How does a small helical protein grip a surface where acidic side chains lie among aromatic and aliphatic ones? Carboxylates are costly to bury without a polar partner, while their nonpolar neighbors favor being covered. That is the problem posed by this site on a bacterial protein, immunity protein 51 of a polymorphic toxin system.

The target sequence is: MNLIKLIKYFRSGGTFENFCLSQSINMDSEVVEIYMTKPFGINNELGFFEIEKTEAKIEYYFNGKMYFNLFDFFYFLDAIEEANIGISLTDEKLAQVLFDYAINDA

The starting design, a minibinder of 75 residues, is: SEEEKEEIIKEFKKELFELYRKIVKEIRKTAREIAKEVGFEEEEDRQEFFYNVKVLRLDLYLVVKEIIEEAKKLL

All structures and binding effects here are computed rather than measured, so they may be mistaken. Each variant is made from and compared with the baseline, meaning the best design up to that point.

Are Lys10Glu, Glu41Lys and Lys73Glu together harmful or helpful to the complex? Neither; they are predicted to be roughly neutral. These binder positions lie in the first helix, the loop and the second helix, and none keeps a lasting contact with the target before or after its charge is reversed. The starting design remains the baseline.

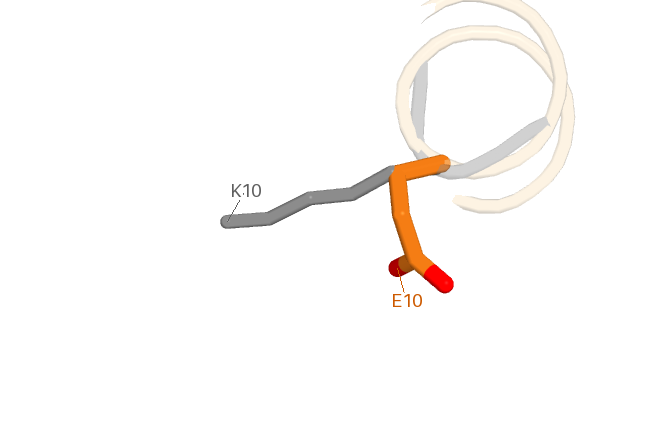
Lys10Glu, with the old binder laid onto the new pose and no target residue near enough to draw; close-ups show old side chains gray, new ones orange and target residues blue. The close-ups each come from a single predicted structure, whose polar contacts are dashed; the text follows the consensus of the predictions, so the two can differ.

Does the Phe17Arg variant retain less predicted affinity than the baseline? No, it retains about the same. In the first helix, phenylalanine rests against target Glu30 and Val31. Arginine instead forms a salt bridge to Glu30, hydrogen-bonds to the backbone of target Ser29 and touches target Phe74. The new polar contacts may offset the lost ring, and the replacement is not kept.

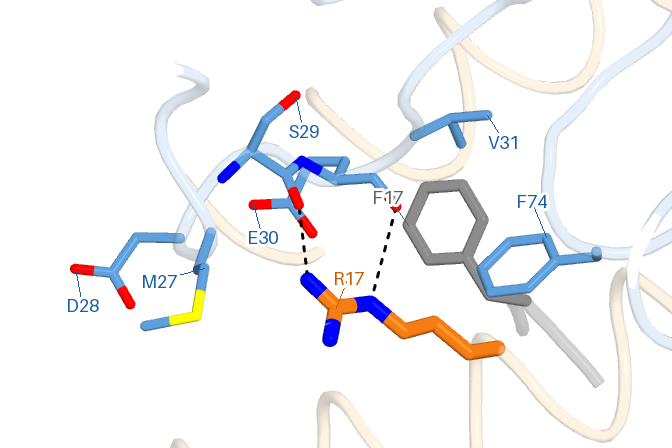
Phe17Arg beside target Ser29, Glu30, Val31 and Phe74.

How would you describe the impact of Arg28Tyr on binding? Positive, according to the prediction. Arginine at this first-helix position lies against target Tyr101, whereas tyrosine reaches both Tyr101 and target Tyr75, plausibly covering more of this aromatic patch. Elsewhere, binder Tyr61 gains a hydrogen bond to target Glu30. This variant becomes the baseline.

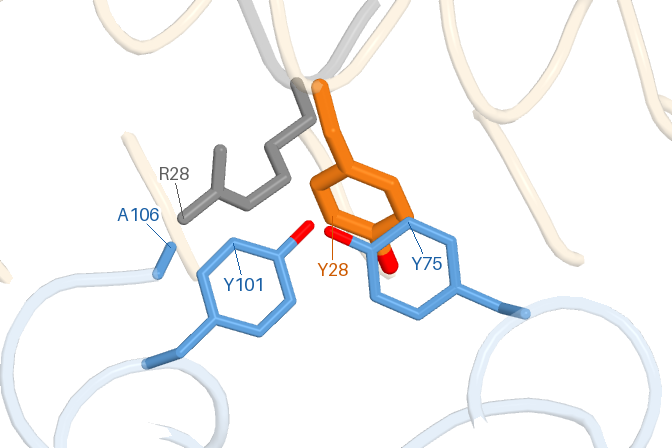
Arg28Tyr with target Tyr75, Tyr101 and Ala106.

Would the Tyr51Trp variant bind more weakly than the baseline, or more strongly? More weakly, by prediction. Either ring at this second-helix position meets target Ile58 and Phe68, so the extra bulk finds no new partner. Binder Lys25 also loses its salt bridge to target Asp78, which may mean that the larger ring disturbs the fit. Tyrosine stays.

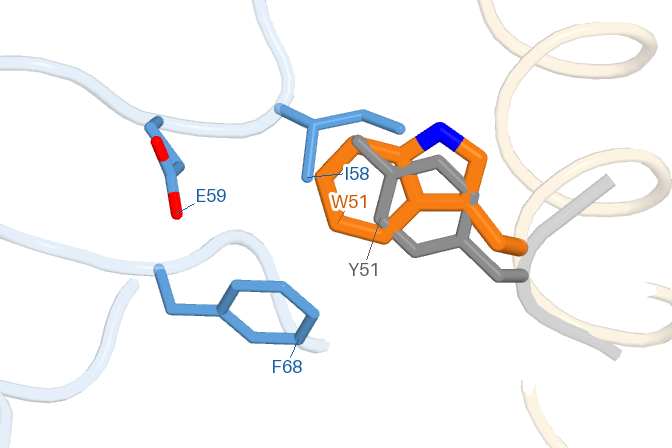
Tyr51Trp near target Ile58, Glu59 and Phe68.

Is Arg46Trp harmful or helpful to the complex? Harmful, as modelled. Arginine in the second helix lies against target Asp105 and pairs with its charge. Tryptophan touches target Asp100 and Tyr101 instead, and binder Phe50 also loses contact with Asp105. A neutral ring seems a poor substitute for a cation among these acids, and the baseline keeps arginine.

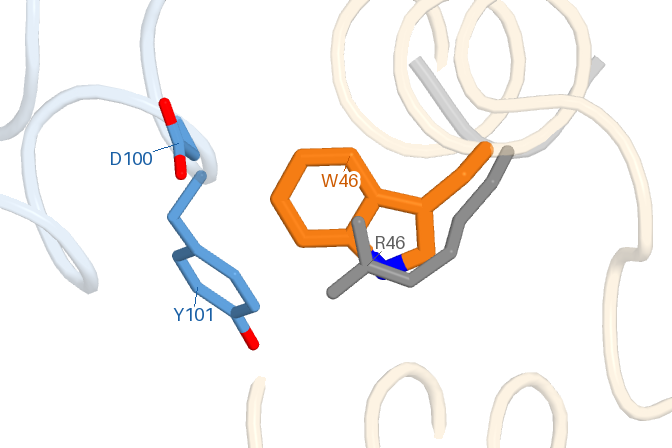
Arg46Trp near target Asp100 and Tyr101, with the old binder laid onto the new pose.

Does the Tyr20Arg variant have less computed affinity than the baseline? No, it has more. Tyrosine in the first helix only grazes target Val31 and Asp72. Arginine settles against Val31 and forms salt bridges with target Glu33 and Asp72, so its long, positively charged side chain appears to suit this acidic patch. The replacement is carried forward alongside binder Tyr28.

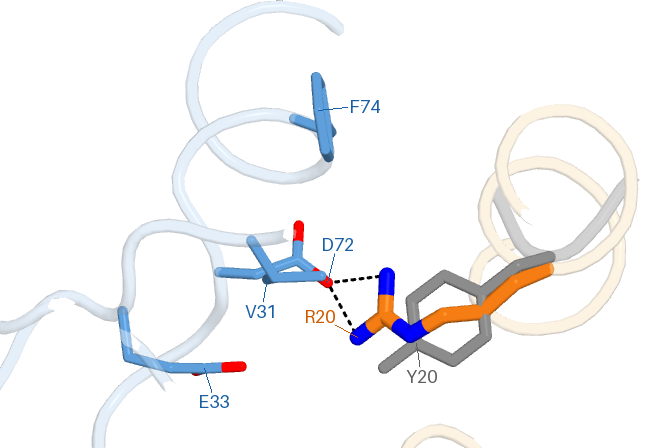
Tyr20Arg among target Val31, Glu33, Asp72 and Phe74.

What is the combined impact of Arg20Glu, Lys54Tyr and Arg57Gln on binding? Strongly negative, the prediction says. In the baseline, binder Arg20 and Arg57 both pair with target Glu33 and Asp72, while binder Lys54 hydrogen-bonds to the backbone of target Asn69, Leu70 and Ala102. The variant cannot be placed reliably on the target, so its contacts are unknown. Removing cations and adding an acid probably spoils the charge match, though no single replacement can be blamed. None is kept.

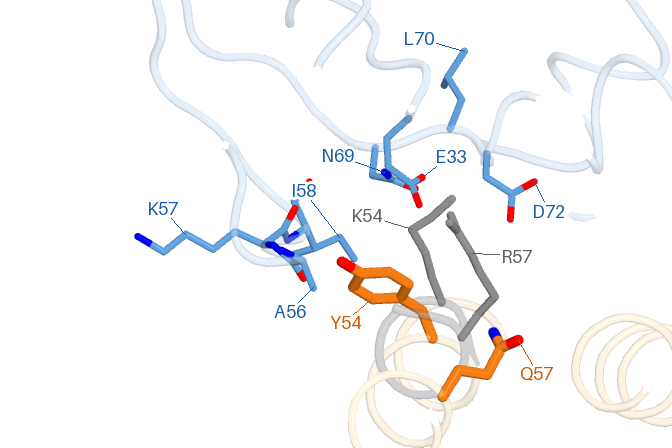
Lys54Tyr and Arg57Gln near target Glu33, Ile58, Asn69, Leu70 and Asp72, with the variant laid onto the earlier design's pose.

Would Tyr61Val make binding weaker or stronger? Weaker is the expectation. Tyrosine in the second helix touches target Ile51, and valine touches both Ile51 and target Val31, so the local contacts do not explain the decline. Indirect losses may matter: binder Arg20 gives up its salt bridge to target Glu33, and binder Lys54 its hydrogen bond to the backbone of target Ala102. The baseline stands.

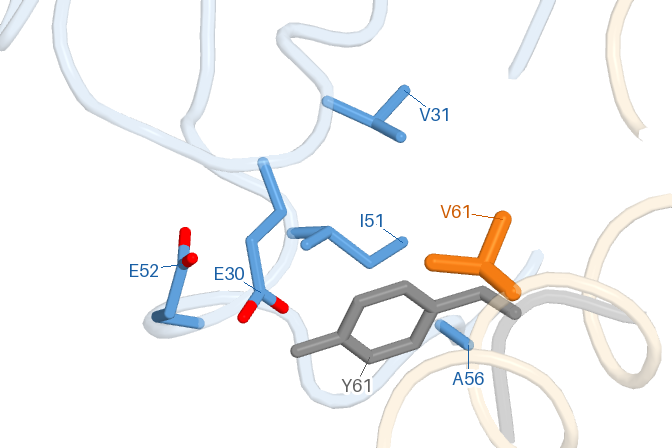
Tyr61Val with target Val31, Ile51 and Ala56.

Does Leu62Gly harm the complex or help it? It is predicted to harm it. Leucine covers target Ala56, while glycine has no side chain and makes no lasting contact. Glycine also tends to destabilize helices, so the cost could come from lost packing, a looser second helix, or both. Leucine is retained.

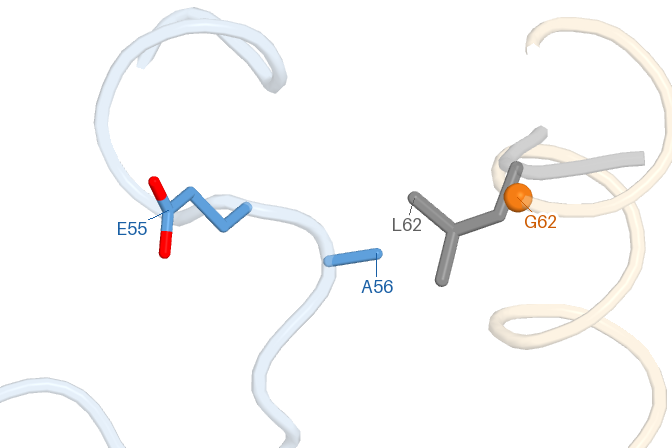
Leu62Gly beside target Glu55 and Ala56.

Does the variant with Tyr28Arg, Glu43Lys and Leu58Lys retain less affinity than the baseline? No, it is predicted to hold more. Binder position 28 trades its contact with target Tyr75 for packing and a hydrogen bond with target Tyr101. In the second helix, position 43 has no stable contact either way, and Lys58 keeps only Ala56 of leucine's target partners, Ala56, Ile58 and Asn69. Nearby, binder Val55 now meets target Ile58, and binder Arg57 bonds to the backbone of Ala56.

The added positive charge may suit the acidic target, but the credit cannot be divided, especially as tyrosine outranked arginine at position 28 in an earlier setting. All three replacements enter the baseline.

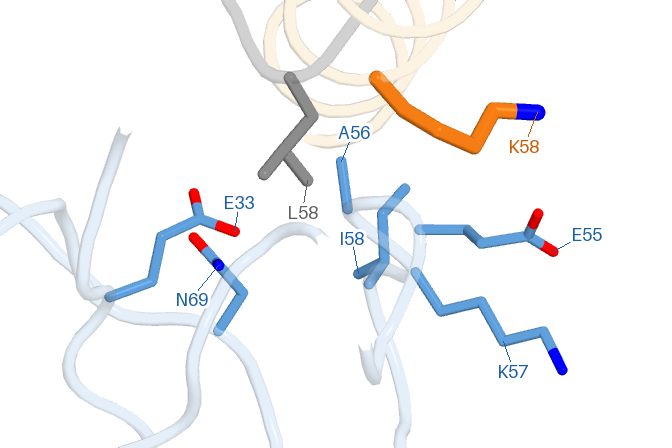
Leu58Lys near target Glu33, Glu55, Ala56, Ile58 and Asn69.

How would you describe the effect of Phe17Asn on binding? Sharply negative, as computed. Phenylalanine rests on target Glu30, and asparagine keeps that contact while adding a hydrogen bond. Further polar contacts appear elsewhere, so the contacts do not account for the drop. The loss of a broad nonpolar surface, or asparagine's low helix propensity, might contribute. Phenylalanine stays.

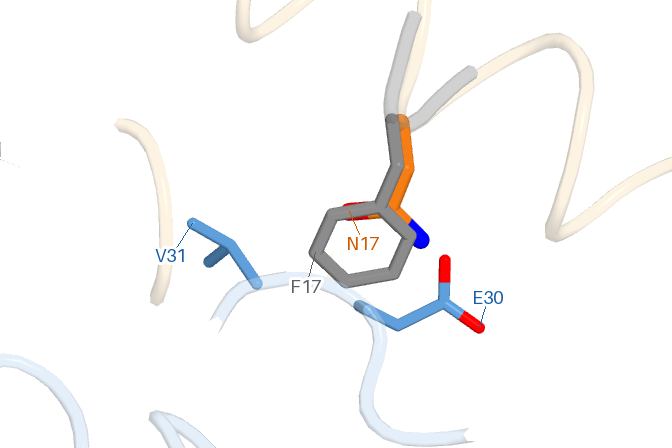
Phe17Asn next to target Glu30 and Val31.

Would the Arg28Ser variant bind more weakly or more strongly than the baseline? Far more weakly, by prediction. Arginine lies along target Tyr101 and hydrogen-bonds to it, whereas serine scarcely reaches that ring or target Tyr75. Binder Arg57 also loses its contacts with target Glu33 and Ala56. Position 28 seems to need the reach that arginine and tyrosine share, and serine is not adopted.

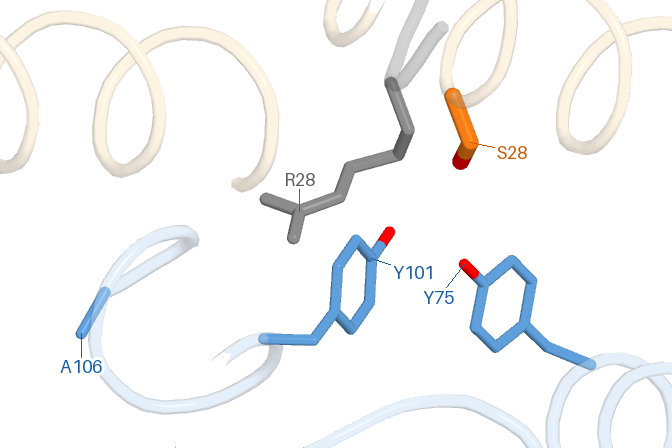
Arg28Ser with target Tyr75, Tyr101 and Ala106.

Is Tyr61Asn harmful or helpful to the complex? Very harmful, in the prediction. In this baseline the ring spans target Ile51, Glu55 and Ala56. Asparagine hydrogen-bonds to target Asp72 instead, and the binder shifts on the target. Taken with the valine result, this suggests that a broad ring helps seat the second helix. The baseline is unchanged.

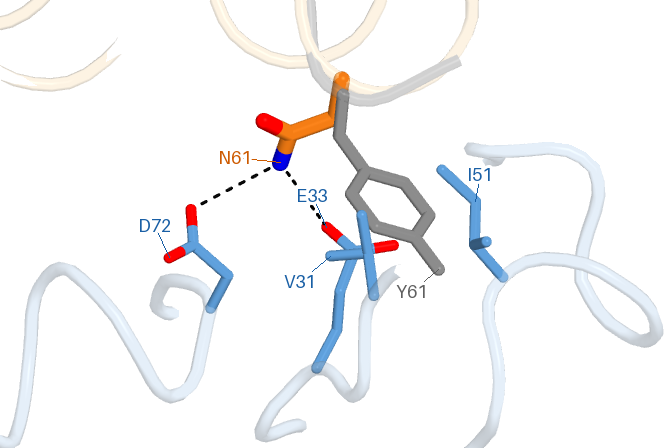
Tyr61Asn near target Val31, Glu33, Ile51 and Asp72, with the old binder laid onto the new pose.

Does the Lys58Leu variant keep less modelled affinity than the baseline? No, it keeps about as much. Both side chains touch target Ala56, and leucine regains target Ile58 and Asn69. Meanwhile binder Val55 loses Ile58, and binder Arg57 loses its bond to the Ala56 backbone. These exchanges may cancel, which argues against Lys58 alone explaining the gain when it arrived. Lysine remains.

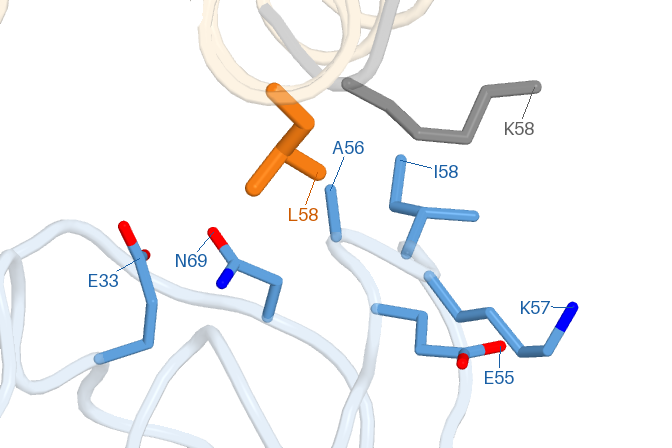
Lys58Leu beside target Glu33, Ala56, Ile58 and Asn69.

What impact does Arg20Lys have on binding? A large negative one is predicted. In this baseline, arginine only brushes target Val31 and Ile51, and lysine makes no persistent contact, a difference too small to explain the result. Since both are cations, charge alone seems insufficient. Arginine's longer reach and flat guanidinium group may matter, and it is retained.

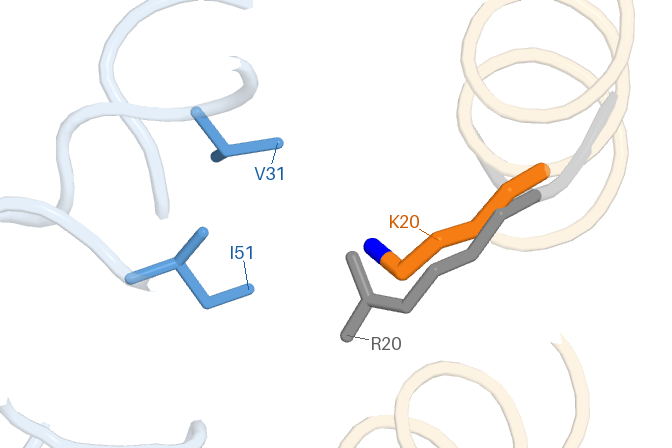
Arg20Lys with target Val31 and Ile51.

Would Phe17Arg, made on the present baseline, give weaker or stronger binding? Much weaker, as computed. Phenylalanine leans on target Glu30, but the arginine variant yields no trustworthy arrangement of the complex from which to read contacts. The same replacement is neutral in the starting design, so its effect depends on context. One possibility is repulsion from binder Arg20, now about a helical turn away. It is not carried forward.

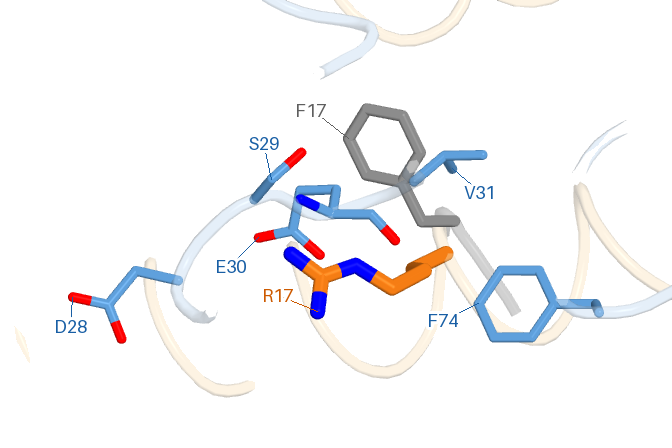
Phe17Arg near target Ser29, Glu30, Val31 and Phe74, with the variant laid onto the earlier design's pose.

Are Lys14Thr, Arg57Ile and Tyr61Phe together harmful or helpful? They are expected to be very harmful. Binder position 14 only skims target Glu30 either way, and Phe61 preserves tyrosine's contacts with target Ile51, Glu55 and Ala56. Binder Ile57, however, loses arginine's salt bridge to target Glu33, along with its packing and backbone hydrogen bond at Ala56. That makes position 57 the likeliest cause, though it is not tested alone. All three are set aside.

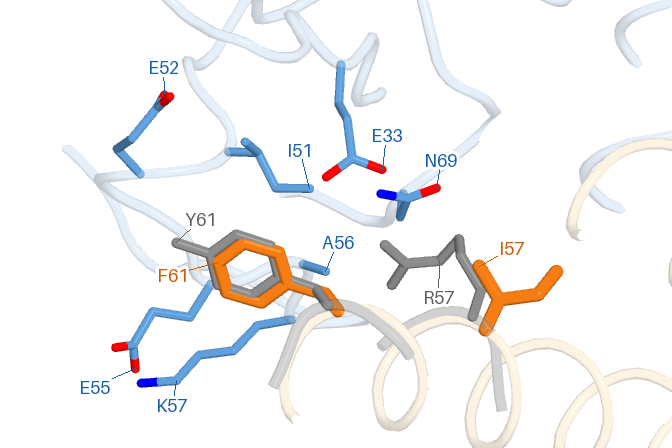
Tyr61Phe and Arg57Ile among target Glu33, Ile51, Glu55 and Ala56.

Does the variant with Arg21Lys, Arg57Gln and Lys58Asn retain less predicted affinity than the baseline? Yes, far less. Binder Lys21 still touches target Phe74 but lacks arginine's salt bridge to target Asp78, and binder Gln57 lets go of target Glu33 and Ala56. Binder Asn58 adds hydrogen bonds to the backbone of target Glu55 and Ala56. These apparently cannot make up for the lost ion pairs, although the individual effects are unresolved. The baseline holds.

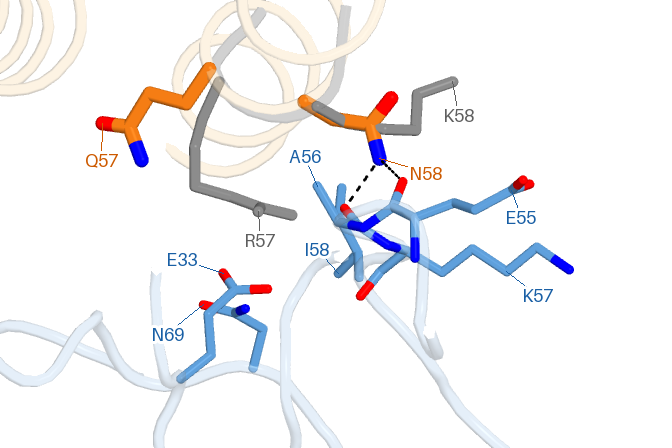
Lys58Asn and Arg57Gln near target Glu33, Glu55, Ala56 and Asn69.

Which design ranks best overall? It is the one that differs from the start by Tyr20Arg, Glu43Lys and Leu58Lys, with position 28 back at arginine. Its predicted binding is far better than the starting design's, and its interface is modelled with confidence.

Its sequence is: SEEEKEEIIKEFKKELFELRRKIVKEIRKTAREIAKEVGFEEKEDRQEFFYNVKVLRKDLYLVVKEIIEEAKKLL

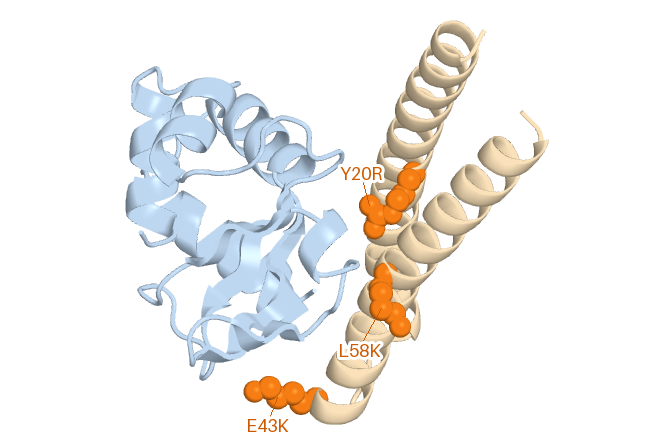
The whole final complex, with the target pale blue, the binder pale orange and side chains that differ from the start as orange spheres.

What, then, does this target want from a binder? The predictions favor long cations facing its acids and aromatic rings over its nonpolar patches. On the binder's first helix, that means phenylalanine at 17 against target Glu30, arginine specifically at 20, and a long or aromatic side chain at 28 by target Tyr101. Binder Arg21 spans target Phe74 and Asp78.

On the second helix, they favor Arg46 at target Asp105, Tyr51 over target Ile58 and Phe68, a ring at 61 over target Ile51, and leucine rather than glycine at 62. Binder Lys54 bonds to the backbone of target Asn69 and Leu70, and binder Arg57 pairs with target Glu33, although these two, like Arg21, are replaced only in combinations. Position 58 accepts lysine or leucine.

The predictions disfavor small side chains at binder positions 17, 28 and 61, tryptophan at 46 or 51, arginine at 17 in the final design, and stripping positive charge from the contact face. An added hydrogen bond is no assurance of a gain when it comes at the cost of a ring or a salt bridge.